Mutation trials on a minibinder against NusG

Target, the bacterial transcription termination/antitermination protein NusG: MADRNEYLEDPMWYVVHTYSGYENKVKTNIDKSIQNLHLEDQILDVQVPVQEVIEVKDGKKKTVQKKLFPGYVLLHMIMNDETWYVVRNTRGVTGFVGPESKPVPLTEEEMAAMGINMNDAEKDEPDQMILVDIEEGDMVNIVSGAWQDKEGIVQSVNSANGTVTVGLDMFGRETAVEISFLDIRKM

Starting binder, 66 residues: SEELERRRRELIEAIEFFIEMMENLAERARYSRVMSEEKAERNLKAFLNFFERSMKAYAEAYREIQ

Structure prediction before any mutation:
Amino acid sequence: MADRNEYLEDPMWYVVHTYSGYENKVKTNIDKSIQNLHLEDQILDVQVPVQEVIEVKDGKKKTVQKKLFPGYVLLHMIMNDETWYVVRNTRGVTGFVGPESKPVPLTEEEMAAMGINMNDAEKDEPDQMILVDIEEGDMVNIVSGAWQDKEGIVQSVNSANGTVTVGLDMFGRETAVEISFLDIRKM
Amino acid sequence: SEELERRRRELIEAIEFFIEMMENLAERARYSRVMSEEKAERNLKAFLNFFERSMKAYAEAYREIQ
């Protein structure tokens, strides 16, 4: 029995577009097709990359998982007519990224820079990311700390420090104070 | 012609892909306001490299009609 690998090109990572919200269902359906059609040596991995995000709303932290690429699924696969057809005809798949005649693979450098691990055994915890919906010009209320219950307009946002500069009325003068994201609430 | 119509559709798909990836980058930037500048720059560069290579591939496919 000939070894399939003797006739195959190297597997590459391809990006597959799905309907928004179908990413995990597409992954499940492709995994089933791999098993049913015995394609385990040609479609090697199917990933829906996620990152942990800390949302801060009203001074409260909540850890959630967010998809790195909503509407996309990554496949480590050998590209040929059979694998292309199976993936393309999976329910919820709209197509590969790139021309249909020549889908465009991700390079290993692009994968690494995007934080997509190629080896599950060595996955690192993703960087802590904080959702901030506060912009310059927003009116905010200070909910804790020395300035509690004061209101002011955001003058600047310092993402590196996790702080905002808010203009507060102090003794008849507007004073700019630096306040943590955790201590303010958008009005 | 049918070939020209197919290539027009591929161009539209490439533009839609670009728009979606720009929206994804903007959303990631919002979530990563406190992410290190080095990691944010690497992520952005990788996205832009992939977009550039993809857009070149679409353009090459389009020219093969002519």
């Amino acid at each position: 029995m000939a070894d399939r690998n003797e006739y195959l090109e190297d597997p590459m990572w391809y990006v597959v577009h799905t309907y928004s919200g179908y990413e995990n269902k597409v992954k499940t359906n492709i995994d089933k097709s791999i098993q049913n059609l015995h394609l385990e040596d040609q479609i090697l991995d199917v990933q829906v990359p996620v990152q942990e995000v800390i949302e801060v709303k009203d001074g409260k932290k909540k850890t959630v998982q967010k998809k790195l690429f909503p509407g996309y699924v990554l496949l480590h696969m050998i590209m040929n007519d059979e694998t292309w057809y199976v993936v393309r005809n999976t329910r919820g798949v709209t197509g590969f990224v790139g021309p249909e005649s020549k889908p465009v693979p991700l390079t290993e450098e692009e994968m690494a820079a995007m934080g997509i691990n190629m080896n599950d055994a060595e996955k690192d915890e993703p960087d802590q990311m904080i959702l901030v919906d506060i912009e310059e010009g927003d009116m905010v209320n200070i909910v804790s700390g020395a300035w509690q219950d004061k209101e002011g307009i955001v003058q600047s946002v310092n993402s590196a420090n996790g702080t905002v500069t808010v203009g507060l009325d102090m003794f008849g003068r507007e004073t700019a104070v630096e306040i943590s994201f955790l201590d303010i609430r958008k009005m | 012609s049918e070939e020209l119509e197919r290539r027009r559709r591929e161009l539209i798909e490439a533009i839609e892909f670009f728009i979606e990836m720009m929206e994804n980058l903007a959303e990631r930037a919002r979530y990563s306001r406190v992410m290190s500048e080095e990691k944010a720059e690497r992520n952005l560069k990788a996205f832009l490299n992939f977009f550039e290579r993809s857009m070149k591939a679409y353009a090459e496919a389009y020219r093969e009609i002519q």

The binder's two helices cover a largely nonpolar patch that includes target V15, F69, V97, P99, V104, L106 and M114, with acidic E110 at its edge. The connecting loop and neighboring helix ends lie against target M129, I130 and L131. All structures and binding effects described here are computed, not measured. Each trial mutates the template, meaning the best design so far, and all mutations are in the binder.

1. F50L+Y58T replaces two aromatic residues in helix 2. Binder F50 rests on target V15, V97, V104 and L106, while binder Y58 covers target G98 and P99 and hydrogen-bonds to the G98 backbone. Given these mutations, predicted binding drops sharply. The variant cannot be placed on the target reliably, so its contacts are unknown. Smaller side chains probably leave this nonpolar surface poorly filled, though either mutation could be responsible. The starting binder remains the template.

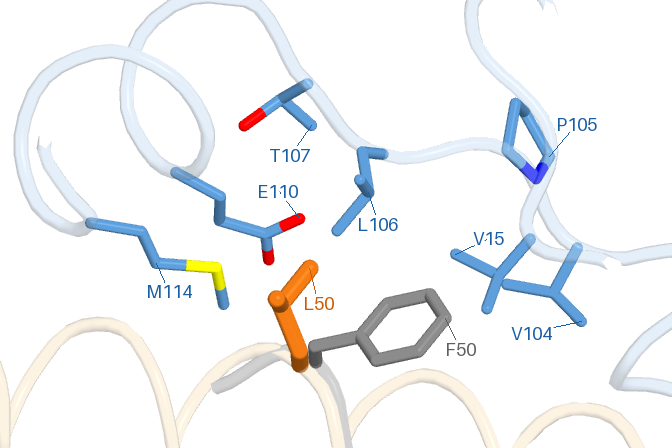
F50L, with the variant laid onto the template's pose, shows the old side chain in gray, the new one in orange and target residues including V15, V104 and L106 in blue. Here and below, any dashes link polar atoms that lie close in one sampled model; the discussion ignores those that don't recur across predictions.

2. R6K alters a helix 1 residue that has no consistent target contact. When you put R6K into the binder, predicted affinity holds. The lysine finds no regular partner either, and some contacts shift elsewhere. Exchanging one free positive side chain for another probably matters little. The template is unchanged.

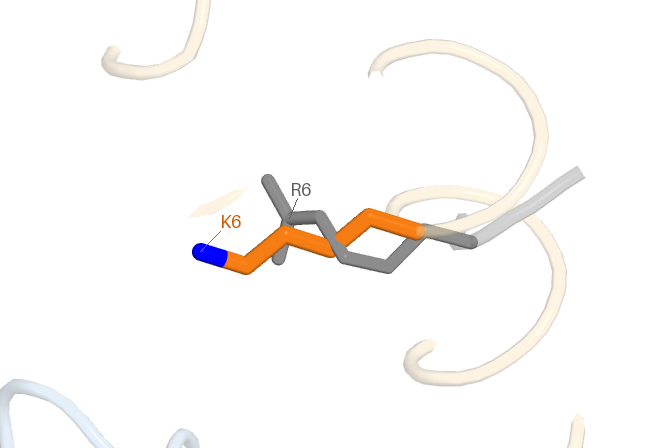
R6K is shown with no target residue near enough to draw.

3. K39G removes a helix 2 side chain that forms a salt bridge with target D127. Relative to the template, K39G probably binds the same, according to the prediction. Glycine keeps no lasting contact, which suggests that the bridge adds little, as is common for charge pairs exposed to water. The template keeps K39.

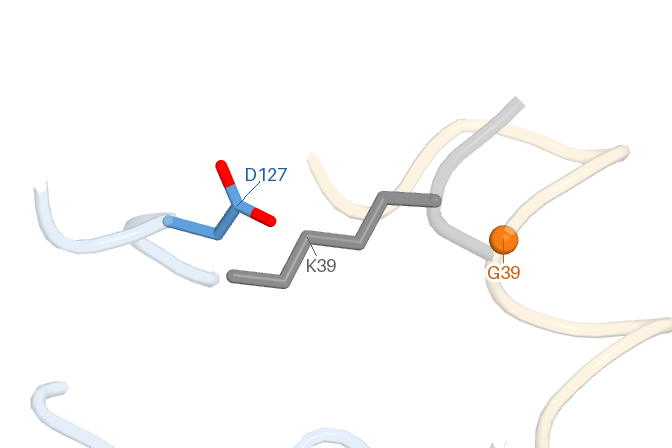
K39G is shown beside target D127.

4. V34G+F50W changes a loop valine that touches target I130 and S159, along with the phenylalanine on the nonpolar patch. The change seems to help predicted binding. The binder shifts, setting W50 against target V15, L106, E110 and M114, while G34 only grazes target A160. In helix 1, F17 now reaches target V15, and binder M21 meets target F69 and M114. The larger ring may fill the patch better, or glycine may let the loop settle; the trial does not separate these effects. This variant becomes the template.

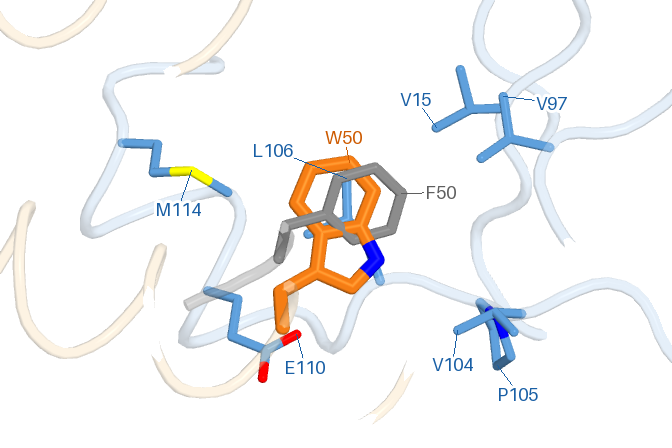
F50W is shown among target V15, V97, V104, L106, E110 and M114.

5. N24M+E27Y replaces two polar residues in helix 1. Binder N24 hydrogen-bonds to the backbone of target L68, and binder E27 pairs with target K66 and touches target M129. With both mutations, computed binding stays level. The methionine lies on target L68 and the tyrosine on target M129, so nonpolar contact may just offset the lost hydrogen bond and salt bridge. Neither mutation is kept.

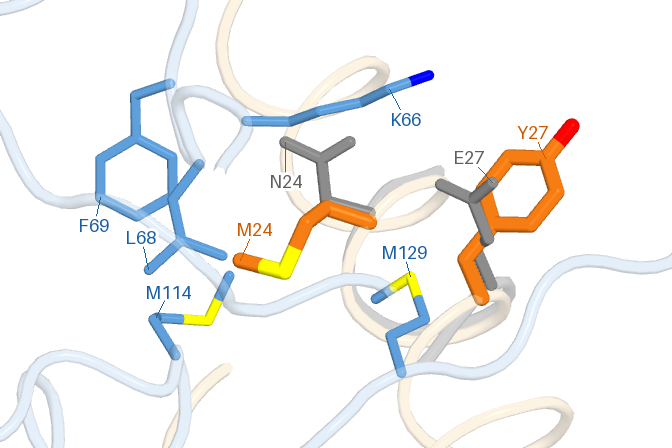
N24M+E27Y is shown with target K66, L68, F69, M114 and M129.

6. E20M changes a helix 1 glutamate that, in this template, only brushes target P70 and Y72. When you put E20M into the binder, predicted affinity rises. Methionine settles against target F69 and Y72, and several contacts rearrange elsewhere, including those of binder W50. A flexible nonpolar chain probably suits these aromatic rings better than a carboxylate, which is costly to remove from water. E20M joins the template.

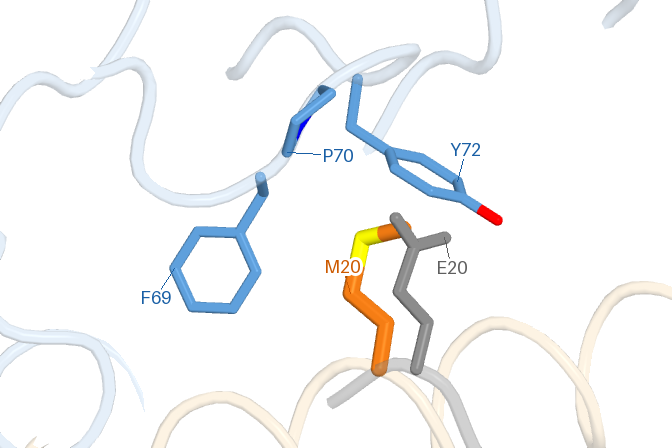
E20M is shown beside target F69, P70 and Y72.

7. Y31F+N43D alters a tyrosine lying on target M129 and L131 and an asparagine touching target A113. Relative to the template, the variant is expected to bind about the same. Both new residues keep those partners, suggesting that position 31 works through its ring and has little need of the hydroxyl. The template stands.

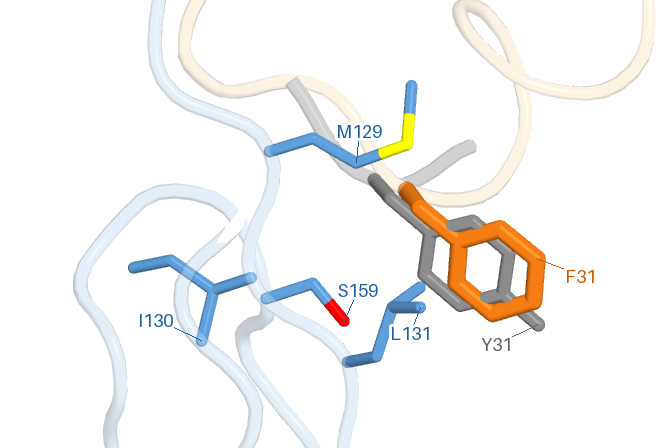
Y31F is shown with target M129, I130, L131 and S159.

8. E10D+Y31R+W50R spans the interface. Binder E10 touches target P99 and hydrogen-bonds to the backbone of target E100, binder Y31 covers target M129 and L131, and binder W50 sits on target V97, V104 and E110. The change seems to hurt predicted binding badly. The pose moves, and the shorter D10 hardly reaches the target. Binder R31 and R50 form salt bridges with target E125 and E110, respectively, but lose target L131 and V97. New charge pairs apparently cannot repay the lost aromatic packing and hydrogen bond, although no single mutation can be blamed. All three are discarded.

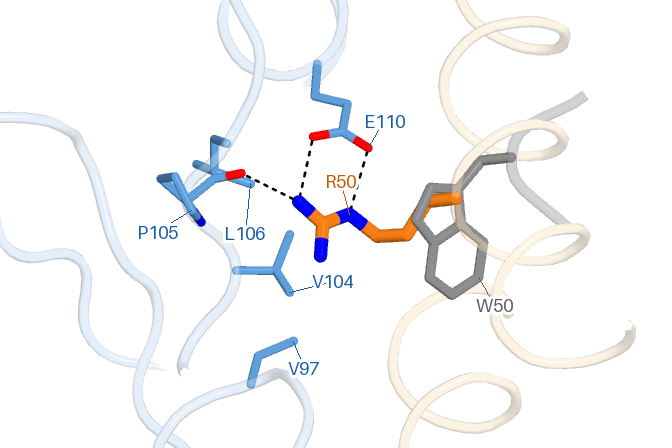
W50R, with the old binder laid onto the new pose, is shown among target V97, V104, P105, L106 and E110.

9. K39R exchanges the lysine that pairs with target D127. Given K39R, modelled binding stays level. Arginine makes the same salt bridge. Together with the glycine result in trial 3, this points to a tolerant position. The template retains lysine.

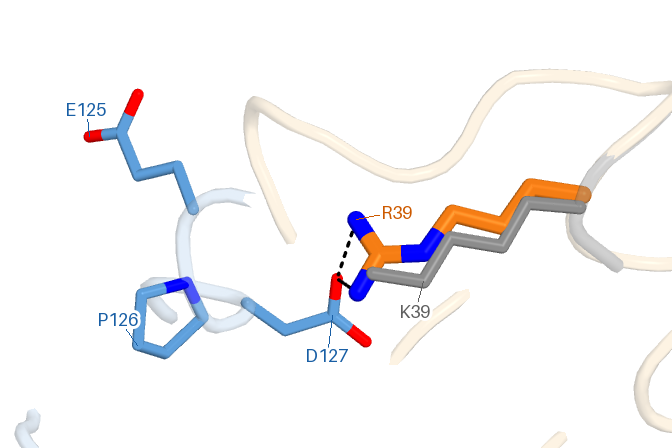
K39R is shown near target E125, P126 and D127.

10. R6K+M20L+R33L changes helix 1 and the loop. Binder R6 now pairs with target E100, and binder M20 lies on target F69 and Y72. Binder R33 touches target I130 and shares a backbone hydrogen bond with target Q128. When you put these mutations in, predicted affinity holds. Those contacts all survive, while L20 adds target P70 and the loop leucine adds target A160 and N161. Leucine seems a fair nonpolar substitute at position 20, but the extra contacts bring no evident gain. None is carried forward.

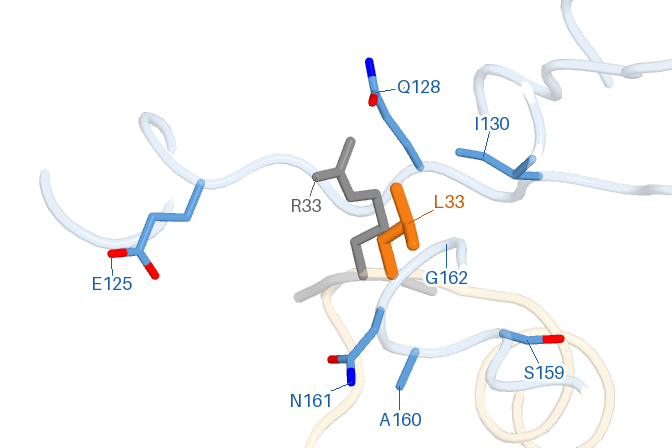
R33L is shown with target residues including Q128, I130, A160 and N161.

11. Y58F removes the hydroxyl from the tyrosine that covers target G98 and P99 and hydrogen-bonds to the G98 backbone. Relative to the template, Y58F is predicted to bind better. The ring stays on both residues without the hydrogen bond, and binder E13 gains contact with target Y72. The hydroxyl may cost more in lost hydration than its bond returns, whereas ring packing against proline is generally favorable. Y58F enters the template.

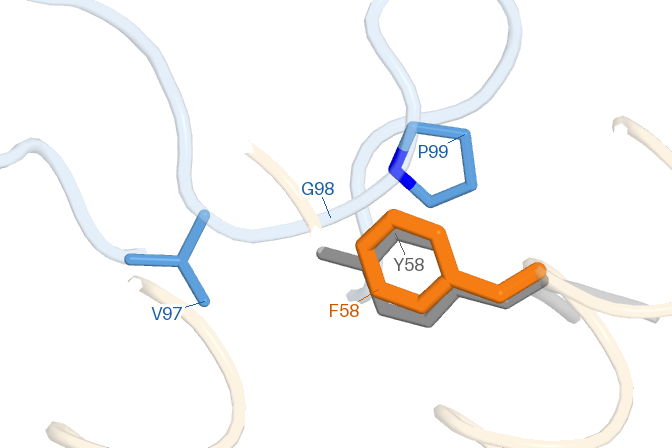
Y58F is shown beside target V97, G98 and P99.

12. A46K+R53H alters helix 2, where A46 touches target E110. Binder R53 forms a salt bridge with that same glutamate and hydrogen-bonds to the backbone of target P105. The change seems to do next to nothing for computed binding. The lysine pairs with target E109 and touches target A113, while the histidine makes no persistent contact. One salt bridge may simply replace another. The template stays as it is.

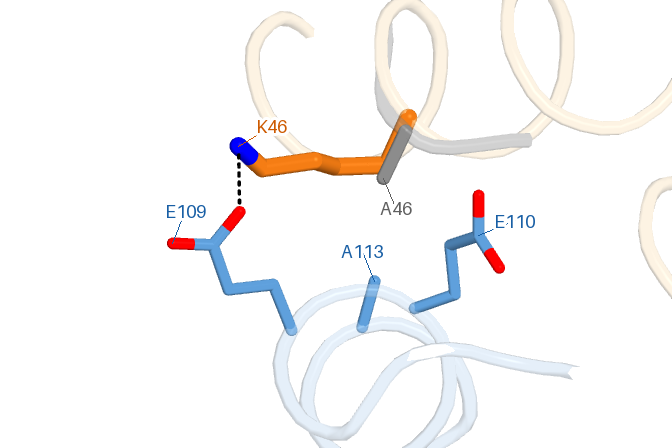
A46K is shown with target E109, E110 and A113.

13. R6K returns on the current template, in which the arginine only skims target E100. Given R6K, predicted binding stays level. Lysine lies against that glutamate and forms a salt bridge, but the pair is probably too peripheral to matter much. The template keeps R6.

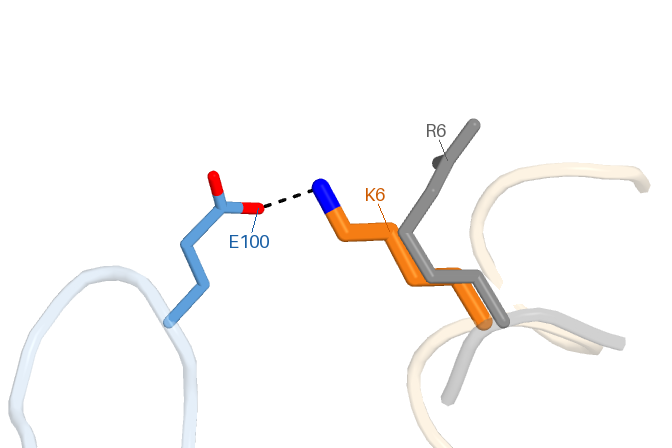
R6K is shown next to target E100.

14. R7L+R33E+F47L changes both helices and the loop. Binder R7 has no regular partner, binder R33 touches target I130, and binder F47 rests on target A113 and M114. When you put all three in, predicted affinity rises. Binder L7 just reaches target P99, the loop glutamate lies on target N158 and A160, and binder L47 keeps only target A113. Binder R28 and K39 also move their salt bridges from target D127 to target E125 and D124, respectively. These contacts do not clearly explain the gain, and no mutation is tested alone. The variant becomes the template.

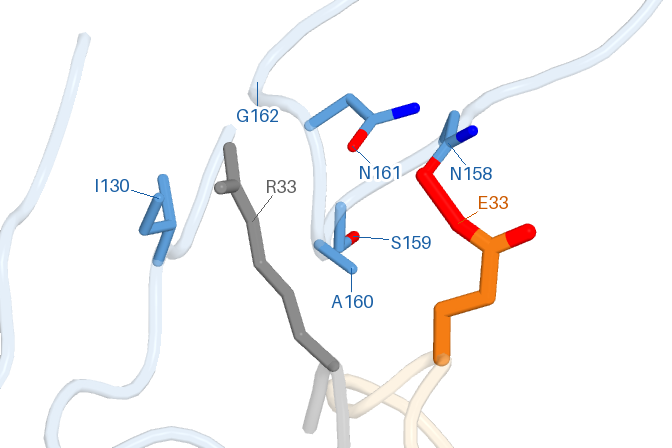
R33E is shown with target residues including I130, N158, S159 and A160.

15. E10P+A14I alters adjacent turns of helix 1. Binder E10 lies on target P99 and E100 and hydrogen-bonds to the latter's backbone, while binder A14 has only a glancing contact with target V97. The change seems to hurt predicted binding. Proline retains only target P99, and isoleucine meets target G98. Nearby, binder R6 loses its salt bridge, and binder E13 loses contact with target H17 and its hydrogen bond to target Y72. Proline may distort the helix, or isoleucine may crowd it away from the target. Neither is kept.

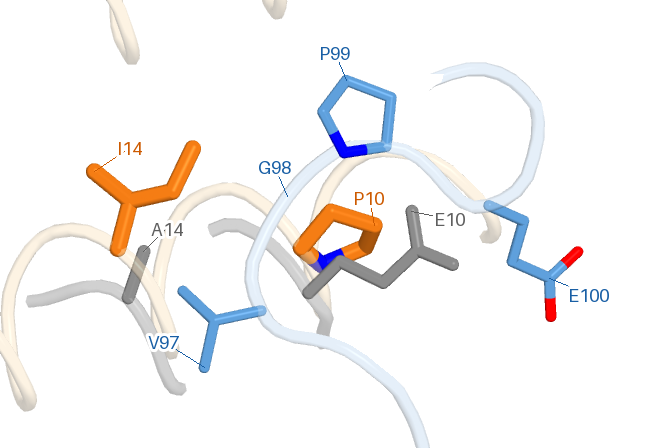
E10P+A14I is shown beside target V97, G98, P99 and E100.

The best design is the template from trial 14, which carries R7L+E20M+R33E+V34G+F47L+F50W+Y58F. It is predicted to bind far better than the starting binder, and its interface is modelled with confidence.

Final binder: SEELERLRRELIEAIEFFIMMMENLAERARYSEGMSEEKAERNLKALLNWFERSMKAFAEAYREIQ

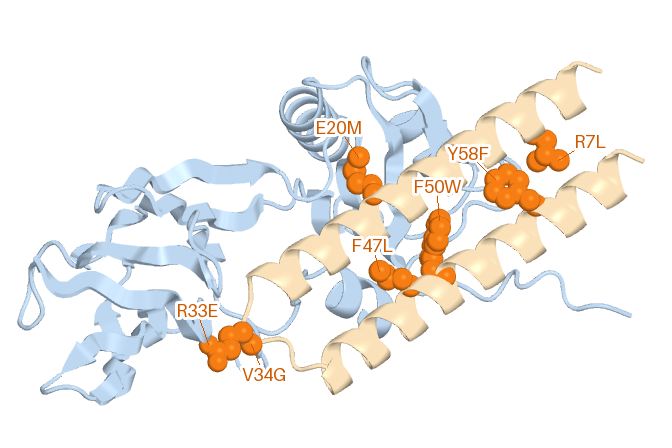
The whole final complex is shown with the target in pale blue, the binder in pale orange and the side chains that differ from the start as orange spheres.

Against this face of NusG, the predictions favor a nonpolar core built on binder positions 20, 50 and 58. The clearest evidence, from single mutations, supports methionine at 20 against target F69 and Y72, and phenylalanine at 58 over target G98 and P99. Combined mutations suggest that leucine also serves at 20, that 50 needs a large aromatic such as tryptophan on target V97, V104 and L106, and that tyrosine or phenylalanine suits 31, against target M129 and L131. Binder L7, E33, G34 and L47 accompany gains, but their separate contributions are unknown.

The predictions are largely indifferent to the salt bridges made from binder positions 6 and 39, and to the nonpolar replacements tried at 24 and 27. They disfavor combinations that shrink the rings at 50 and 58, put arginine at 31 and 50, or place proline at 10 beside a bulkier residue at 14.